# Notebook: redesigning a minibinder against a Pseudomonas sugar epimerase

## Target and starting point

The target was a nucleoside-diphosphate-sugar epimerase from Pseudomonas, possibly a single domain of it. Enzymes of this family act on sugars carried on nucleotides.

Target sequence: MDIAFCCLGTTIKQAGSQDAFKAVDLDMVTAFASRARELGARHLLVISAVGADPQSSTFYNRVKGEMEQALRAQGWPQLTIARPSLLVGSRPETRWVEQLAAPIAKLIPGKYGAIEACHLARALWRLALEEQNGERIVESDELRKLGK

The site combined the target's first strand (Met1 to Cys6), the loop after it (Cys7 to Thr10), and helix faces carrying Phe32, Arg35, Ala36, Ala121 and Trp125. It was largely greasy, with charges at Asp2, Arg122 and Glu131.

The 86-residue starting minibinder ran its own first strand along the target's first strand, joined by backbone hydrogen bonds. Its second and third strands covered Phe32, and its first helix lay near Ala117, Ala121 and Trp125.

Starting binder: MKKKYKILLFIYDAKTNRLYIVKIEKGKLKKLFSQEVNPKVKVDEDIFEEILKEIGKEPKEGVDVAKLEELGLDDLDDYLVEEEEE

Structure prediction before any mutation:
């Protein structure tokens, strides 16, 4: 079984604009996922976010939702969509919450920090080993349990 | 774990501003595809190293994480090998 991990992403702040964010988190993600499918991958794991919804009024959540929808359209035999939270117990995402989390992210190496990144990576690896047809959406609570 | 997996990763190299699809094979990363990214776009690749560490715990699929950490992400091209044509 061929597995593809898509761990690409950026923030609107790091990307420098909403258009740049969309170029990475939607356009590049979907283009490279399509290429991985052509290369024989059968299971795609992707990092989305809590609150992803293609009809969201929040630009960030709308782009993440559009990314999920585009990946569904690619016909993956198995698609795992992880929706991690930036903060434990965080509400559905708003733009101001992302702005508040930015100072914390700067104190932790990378987007999720070394400890959180290790837990998310472990969860993704465990999910990759599960053989289940179709789409699986894994919310932040289950991701935390899988990453312990 | 009894099953053998072929694992692809999407890796961004900020040094060359290229996005790669790589395959893990015999403990090495093999480049399958790459494309130059628009220079106005910045990509975050913070979690892929942690995924490599988790994969490296599987004996037959492991990547030498210590060597990758020594080289850093900026030297990714020195670690990649070209895929043989099929």
């Amino acid at each position: 079984m061929d597995i593809a991990f898509c761990c690409l992403g950026t923030t609107i702040k790091q990307a420098g604009s909403q258009d740049a964010f969309k170029a990475v988190d939607l356009d590049m993600v979907t283009a490279f996922a399509s290429r991985a499918r052509e290369l024989g991958a059968r299971h795609l794991l992707v990092i989305s976010a809590v609150g992803a919804d293609p009809q969201s009024s929040t630009f960030y959540n709308r782009v993440k939702g559009e990314m999920e929808q585009a990946l569904r359209a690619q016909g993956w035999p198995q698609l795992t969509i992880a929706r991690p939270s930036l903060l434990v117990g965080s509400r559905p995402e708003t733009r101001w919450v992302e702005q508040l989390a930015a100072p914390i992210a700067k104190l932790i190496p990378g987007k999720y920090g070394a400890i959180e990144a290790c837990h998310l990576a472990r969860a993704l690896w465990r999910l990759a080993l599960e053989e289940q047809n179709g789409e699986r959406i894994v919310e932040s609570d289950e991701l935390r349990k899988l990453g312990k | 774990m009894k099953k053998k997996y072929k694992i692809l990763l999407f890796i961004y190299d900020a040094k060359t501003n290229r996005l790669y699809i790589v395959k893990i094979e015999k403990g090495k990363l093999k480049k399958l595809f790459s494309q130059e990214v628009n220079p106005k776009v910045k990509v975050d690749e913070d979690i892929f190293e942690e995924i490599l560490k988790e994969i490296g715990k599987e004996p037959k699929e492991g990547v030498d994480v210590a060597k990758l950490e020594e080289l850093g992400l900026d030297d990714l091209d020195d670690y990649l090998v070209e895929e043989e044509e099929e």

Structures and binding effects alike were computed by a structure prediction model; nothing was measured. Each mutant was compared with the baseline, the best design so far.

## 1. Phenylalanine in place of Tyr20

This mutant's predicted binding was far weaker than the baseline's, so the baseline stood. Tyr20, on the binder's second strand, had only grazed the target's Phe32. The substitution removed one hydroxyl, and the model no longer settled on a reliable placement. So slight a contact does not explain so large a drop.

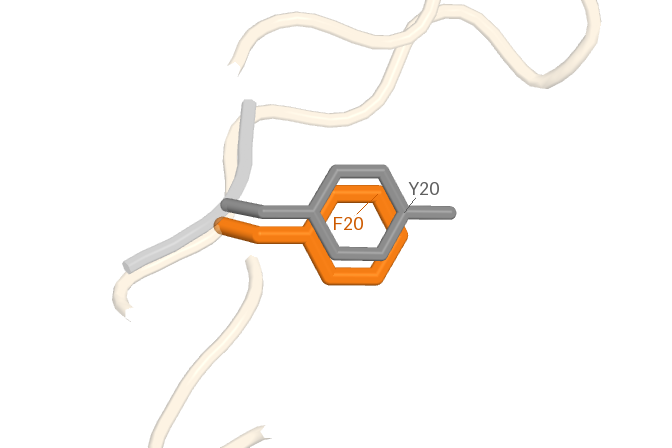
Close-up of phenylalanine in place of Tyr20, with the old side chain gray and the new one orange; target residues would be blue, but none is close enough to be drawn. Each close-up shows one of several predicted models, with close polar atoms joined by dashes; only those that persist from model to model count as bonds in the text.

## 2. Proline in place of Ile21, lysine in place of Glu45

The predicted effect of this pair on binding, judged against the baseline, was a large reduction, and neither substitution was kept. Ile21, on the binder's second strand, had packed against the target's Phe32, Arg35, Ala36 and Leu39; Glu45, on the helix, had only brushed Cys7. The mutant's pose was unreliable. Proline fits poorly within a strand, which may have contributed, but the pair was not separated.

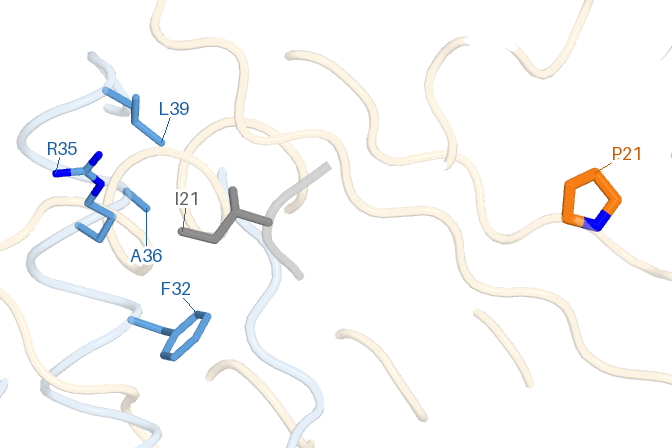
Close-up of proline in place of Ile21, the mutant laid onto the earlier design's pose, with the target's Phe32, Arg35, Ala36 and Leu39.

## 3. Leucine in place of Phe33

With this substitution, binding was predicted to go down, and the baseline was retained. Phe33, on the binder's third strand, had lain against the target's Phe32 and Arg35. Leucine is greasy too, but smaller and not aromatic, so it probably covered that pair less well. The model gave no dependable pose in which to check this.

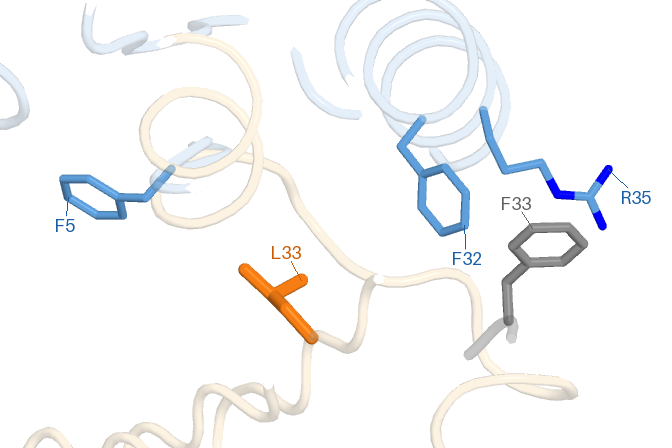
Close-up of leucine in place of Phe33, the mutant laid onto the earlier design's pose, with the target's Phe5, Phe32 and Arg35.

## 4. Methionine in place of Val41, phenylalanine in place of Glu54

What this pair did to binding, by prediction, was weaken it severely; the baseline was unchanged. Val41, in a binder loop, had packed on the target's Val24. Glu54, on the helix, had touched Ala121, Arg122 and Trp125 and formed a salt bridge with Arg122. Phenylalanine carries no charge to pair with that arginine, a likely cost. The placement was uncertain, however, and the two changes came together.

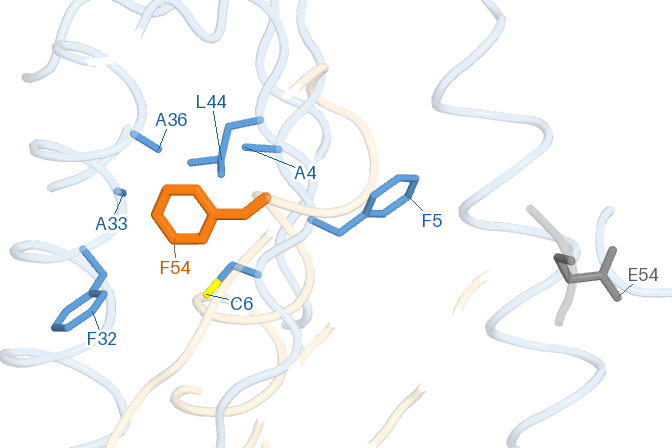
Close-up of phenylalanine in place of Glu54, the mutant laid onto the earlier design's pose, with target residues including Phe5, Phe32, Ala36 and Leu44.

## 5. Leucine in place of Val43

With leucine here, the binder's predicted hold on the target loosened, and valine stayed. Val43 sat in a binder loop against the target's Val24. Leucine is just as greasy but larger, and may have been harder to accommodate. With no trustworthy pose for the mutant, the contacts could not confirm that.

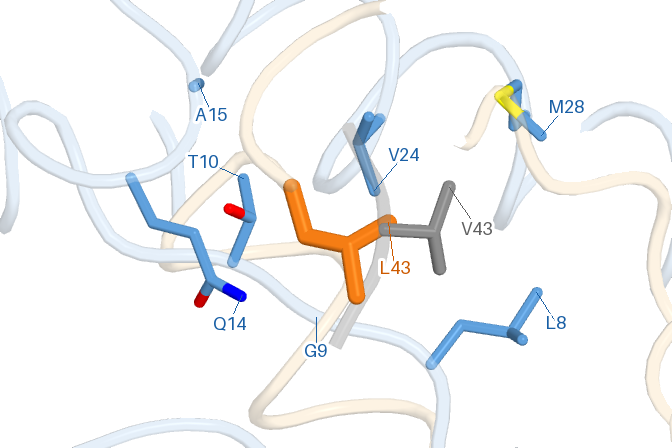
Close-up of leucine in place of Val43, the mutant laid onto the earlier design's pose, with target residues including Leu8, Thr10, Ala15, Val24 and Met28.

## 6. Alanine in place of Leu19

This mutant's binding was predicted to be stronger than the baseline's, and it became the new baseline. On the binder's second strand, Leu19 had packed on the target's Leu8, Met28 and Phe32; Ala19 kept only Phe32. Elsewhere, Lys6 gained a backbone hydrogen bond to Asp2, and Phe10 gained packing on Ala4 and a backbone bond with Cys7, while Ile51 lost Cys7. The smaller side chain may have let neighbouring residues settle better.

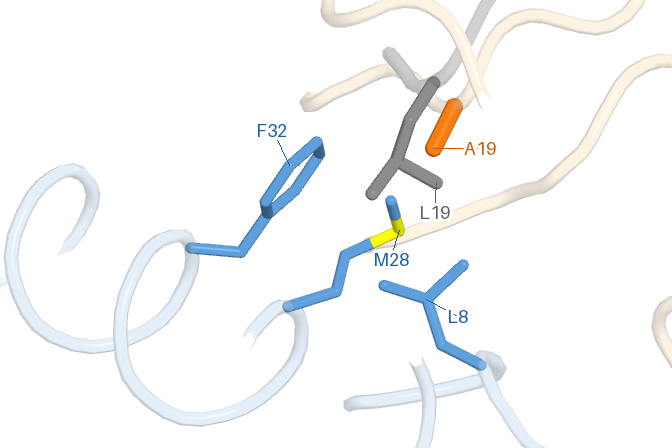
Close-up of alanine in place of Leu19, with the target's Leu8, Met28 and Phe32.

## 7. Arginine in place of Leu8, asparagine in place of Ile47

The predicted effect on binding, relative to the baseline, was a reduction, and both substitutions were dropped. Leu8, on the binder's first strand, had packed on the target's Met1, Ala4 and Ala36; Arg8 kept Met1 and the backbone bonds with Ile3 and Phe5. On the helix, Ile47 had filled a greasy patch of Cys7, Ile47, Ala117, Leu120 and Ala121, whereas Asn47 held no lasting contact. Polar side chains probably suited these greasy surroundings poorly. The pose also changed, so the loss could not be assigned to either position.

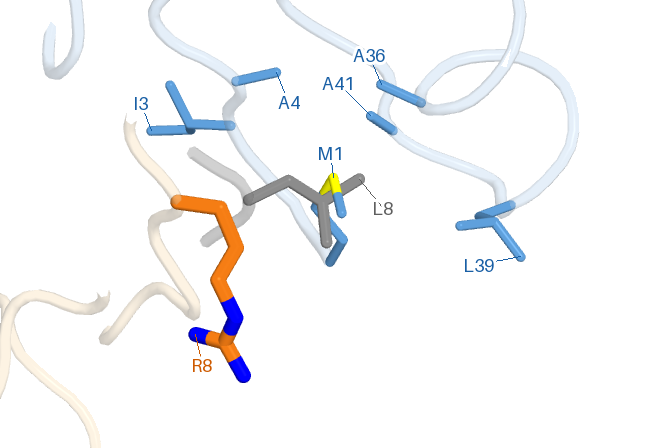
Close-up of arginine in place of Leu8, with target residues including Met1, Ile3, Ala4, Ala36 and Leu39.

## 8. Alanine in place of Ile47

Making this substitution was predicted to send binding down by a large margin, and the baseline remained. This time the helix position was tested alone. Alanine is greasy but small, and it held none of the contacts that the binder's Ile47 had made with the target. The pose shifted, and Lys42 lost a backbone hydrogen bond with Gln14. Too little bulk at position 47 is the likely reason.

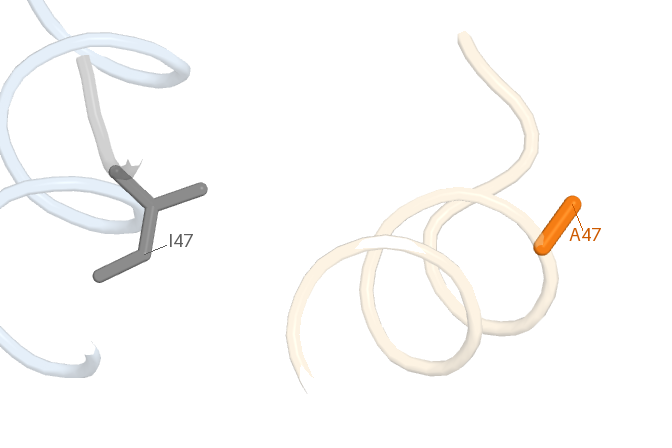
Close-up of alanine in place of Ile47, the old binder laid onto the new pose; no target residue is close enough to be drawn.

## 9. Valine in place of Ile55

What valine did here, according to the model, was weaken binding greatly, and isoleucine was kept. Ile55, on the binder's helix, had packed on the target's Trp125. Valine is only slightly smaller, yet the model found no reliable pose for the mutant. The recorded contact alone does not account for so large a fall.

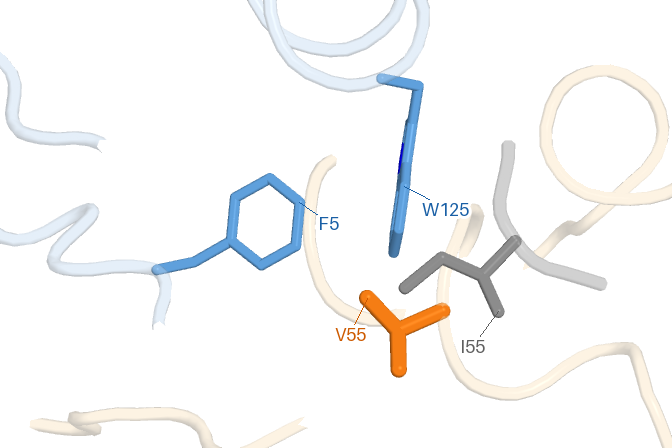
Close-up of valine in place of Ile55, with the target's Phe5 and Trp125.

## 10. Arginine in place of Lys6, leucine in place of Glu49

With this pair, the binder's predicted hold on the target tightened, and both substitutions entered the baseline. Arg6, on the first strand, kept its packing on the target's Met1 and its backbone bonds with Asp2 and Ile3, though one further backbone bond to Asp2 was lost. Position 49, on the helix, had no steady contact before or after. Ala19 gained packing on Leu8, and Lys60 on Trp125 and Leu129. The contacts do not show which substitution helped.

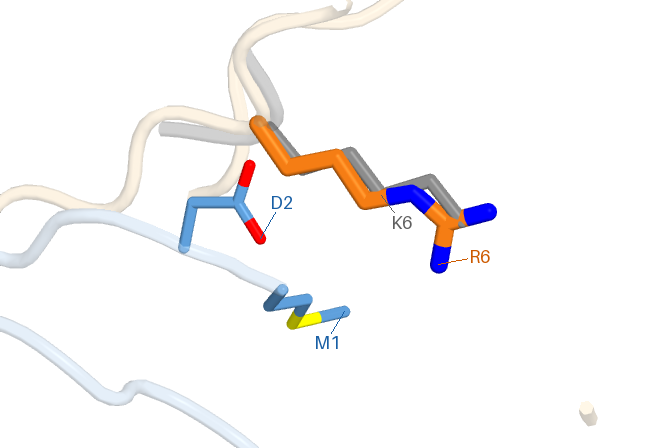
Close-up of arginine in place of Lys6, with the target's Met1 and Asp2.

## 11. Tyrosine in place of Leu8

This mutant's predicted binding was stronger than the baseline's, and it became the next baseline. Tyr8 kept the backbone bonds with the target's Ile3 and Phe5 and the packing on Ala4. It gave up Met1 but gained Ala41, and its side chain formed a hydrogen bond to the backbone of Leu39. Tyrosine offers both an aromatic ring and a polar hydroxyl, which probably suited this spot. The binder's Ile47 also gained packing on Ala117.

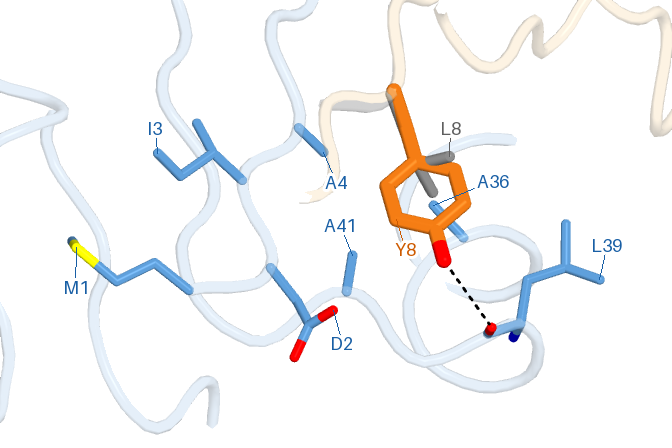
Close-up of tyrosine in place of Leu8, with target residues including Ile3, Ala4, Ala36, Leu39 and Ala41.

## 12. Aspartate in place of Glu58

The predicted effect on binding, set against the baseline, was a reduction, so glutamate stayed. Glu58, in the loop after the binder's helix, had lightly touched the target's Trp125; Asp58 did not. Nearby, Lys60 lost its packing on Trp125 and Leu129. The charge was unchanged, so the shorter side chain may have been the difficulty.

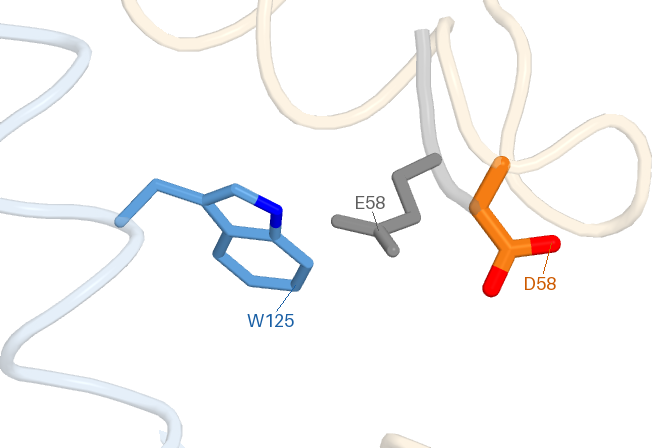
Close-up of aspartate in place of Glu58, with the target's Trp125.

## 13. Lysine in place of Ile11, isoleucine in place of Glu54

Introducing this pair was predicted to lower binding by a large margin, and the baseline held. Position 11, at the end of the first strand, only skimmed the target's Leu8 with either residue. Ile54 still packed on Ala121, Arg122 and Trp125 but had no charge for the salt bridge with Arg122, a probable part of the loss. Tyr8 gained Gly40 and Glu58 gained Trp125, while Tyr5 lost Ile3, Phe10 lost its backbone bond with Cys7, and Ile47 lost Ala121. The two substitutions were not separated.

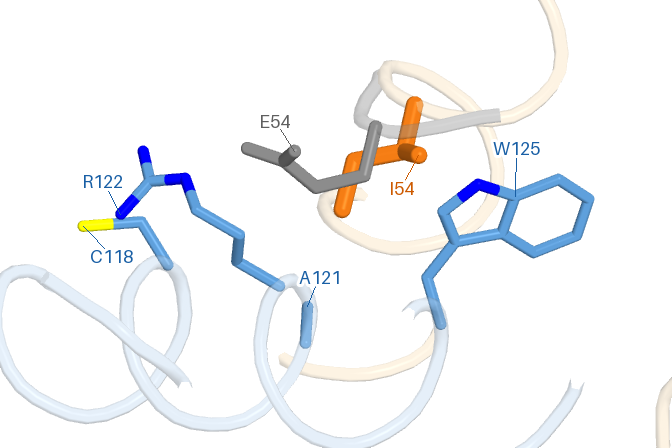
Close-up of isoleucine in place of Glu54, with the target's Cys118, Ala121, Arg122 and Trp125.

## 14. Arginine in place of Tyr5

What arginine did to binding here, by prediction, was weaken it, and tyrosine was retained. Tyr5, on the binder's first strand, had packed on the target's Met1, Ile3 and Leu129; Arg5 kept only Ile3. Lys3 lost its salt bridge with Glu131, and Lys4 and Arg6 each lost a backbone bond with Met1, though the backbone of Arg6 gained one to Asp2. A charged side chain was probably a poor match for this greasy trio.

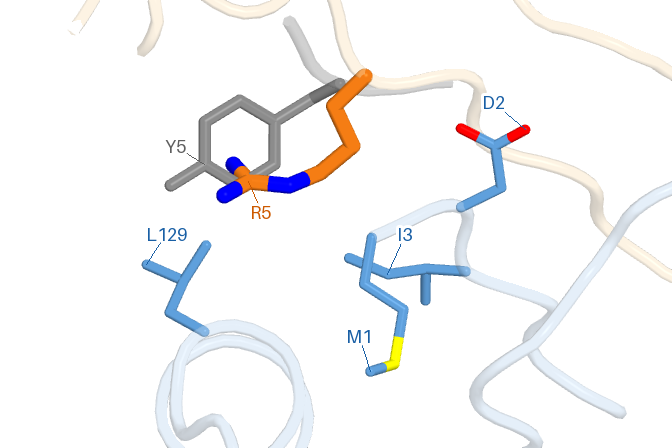
Close-up of arginine in place of Tyr5, with the target's Met1, Asp2, Ile3 and Leu129.

## 15. Valine in place of Ile47, isoleucine in place of Glu54

With this pair, the binder's hold on the target was predicted to loosen greatly, and neither substitution was carried forward. Val47 still packed on the target's Ile47 and Ala117 but lost Cys7, Leu120 and Ala121. Ile54 kept its packing and lost the salt bridge with Arg122. Lys57 no longer sat near Arg122, removing a contact between like charges. Less bulk at 47 and the missing charge at 54 may both have counted.

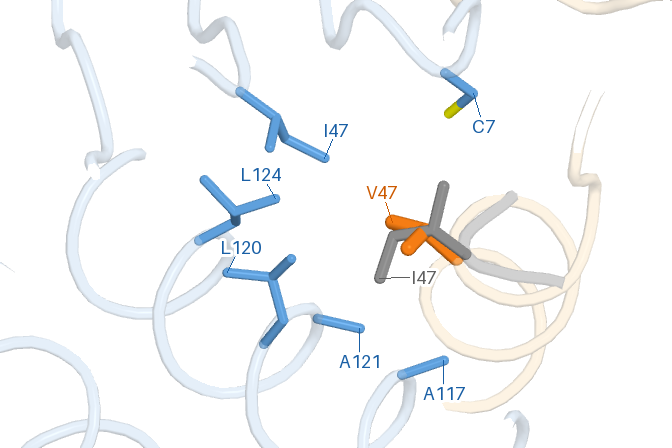
Close-up of valine in place of Ile47, with target residues including Cys7, Ile47, Ala117, Leu120 and Ala121.

## 16. Glutamine in place of Arg6

This mutant's binding was predicted to be weaker than the baseline's, so arginine stayed. Gln6 kept the backbone bonds with the target's Met1 and Ile3 and the packing on Asp2. Only the salt bridge with Asp2 disappeared, as expected for an uncharged side chain, and that is the likeliest reason for the decline.

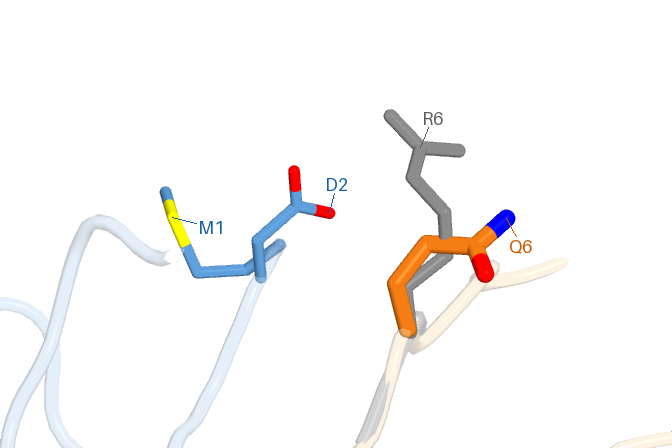
Close-up of glutamine in place of Arg6, with the target's Met1 and Asp2.

## 17. Isoleucine in place of Glu54, valine in place of Glu82

The predicted effect of this pair on binding, compared with the baseline, was a reduction, and the baseline was kept. Position 82, on the binder's fourth strand, had no steady contact with the target in either design. Ile54 again held its packing but not its salt bridge with Arg122, a plausible cause. The binder's Ile47 lost Ala121, and Lys57 moved away from Arg122.

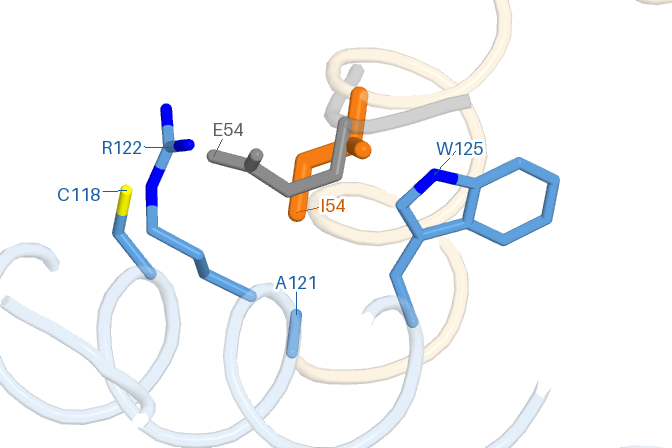
Close-up of isoleucine in place of Glu54, with the target's Cys118, Ala121, Arg122 and Trp125.

## 18. Methionine in place of Lys3

Swapping in methionine was predicted to bring binding down, and lysine remained. Lys3, in the loop before the first strand, had formed a salt bridge with the target's Glu131. Met3 made no lasting contact. Losing the positive charge opposite Glu131 probably explains the result.

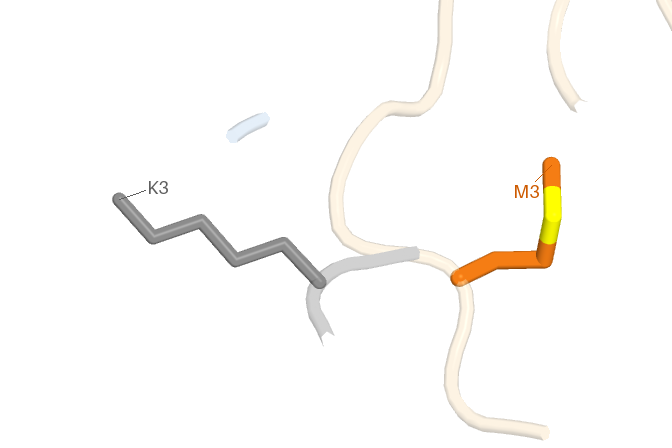
Close-up of methionine in place of Lys3, the old binder laid onto the new pose; no target residue is close enough to be drawn.

## 19. Glutamate in place of Asp46, tyrosine in place of Phe48

What this pair did to binding, as modelled, was weaken it markedly, and the baseline stood. Position 46, on the helix, had no steady contact before or after. Phe48 had packed on the target's Cys7, while Tyr48 did not hold that contact. Lys60 also lost Trp125 and Leu129. The added hydroxyl may have been unwelcome at 48, but the pair was not separated.

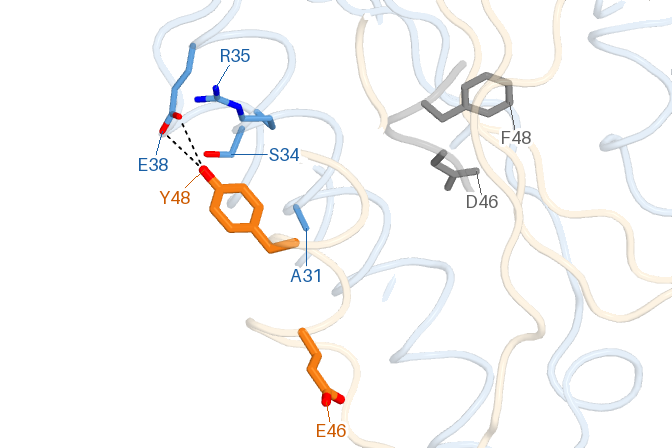
Close-up of tyrosine in place of Phe48 and glutamate in place of Asp46, the old binder laid onto the new pose, with the target's Ala31, Ser34, Arg35 and Glu38.

## Final design

The best design was the mutant from trial 11, carrying Arg6, Tyr8, Ala19 and Leu49. Its predicted binding was far stronger than the starting design's, and its modelled interface was confident.

Final binder: MKKKYRIYLFIYDAKTNRAYIVKIEKGKLKKLFSQEVNPKVKVDEDIFLEILKEIGKEPKEGVDVAKLEELGLDDLDDYLVEEEEE

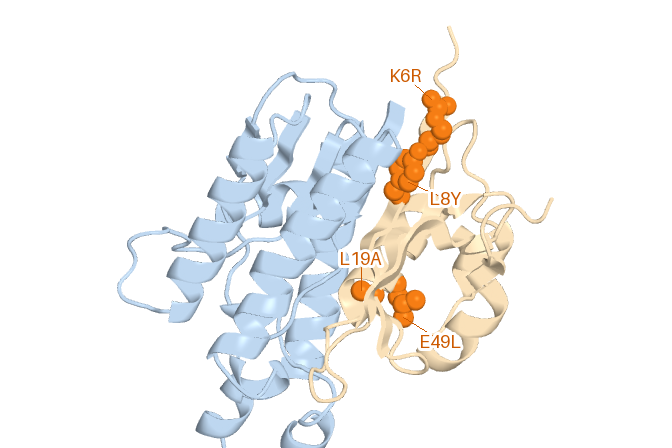
The whole final complex, target pale blue and binder pale orange, with the side chains that differ from the start as orange spheres.

## What this target wants from a binder

The predictions favored a binder whose first strand pairs with the target's first strand and whose side chains match what lies beside them. Position 5 called for a greasy aromatic residue against Met1, Ile3 and Leu129; arginine there was predicted to be worse. Position 8 favored tyrosine over leucine, combining packing with a hydrogen bond to the backbone of Leu39. Arginine at 8 was tried only alongside a change at 47, so its own effect remains open.

Charge mattered at the edges. Lysine at 3 faced Glu131, and arginine at 6 faced Asp2; uncharged replacements at both were predicted to weaken binding. Glutamate at 54 faced Arg122, and every greasy replacement there came with a loss, though always beside another substitution.

On the helix, position 47 needed the full bulk of isoleucine in the patch around Ala117 and Ala121. Alanine alone was predicted to be far worse, and valine and asparagine also fared badly in pairs. Isoleucine at 55, against Trp125, tolerated not even valine. Phenylalanine at 33 was preferred over leucine beside Phe32 and Arg35.

More bulk was not always better: alanine beat leucine at 19, and valine beat leucine at 43. The predictions therefore advise against trimming position 47, placing charge at position 5, or giving up the charged partners of Asp2 and Glu131. They also urge caution at positions with few direct contacts, such as 20 and 58, where small changes were still predicted to cost binding.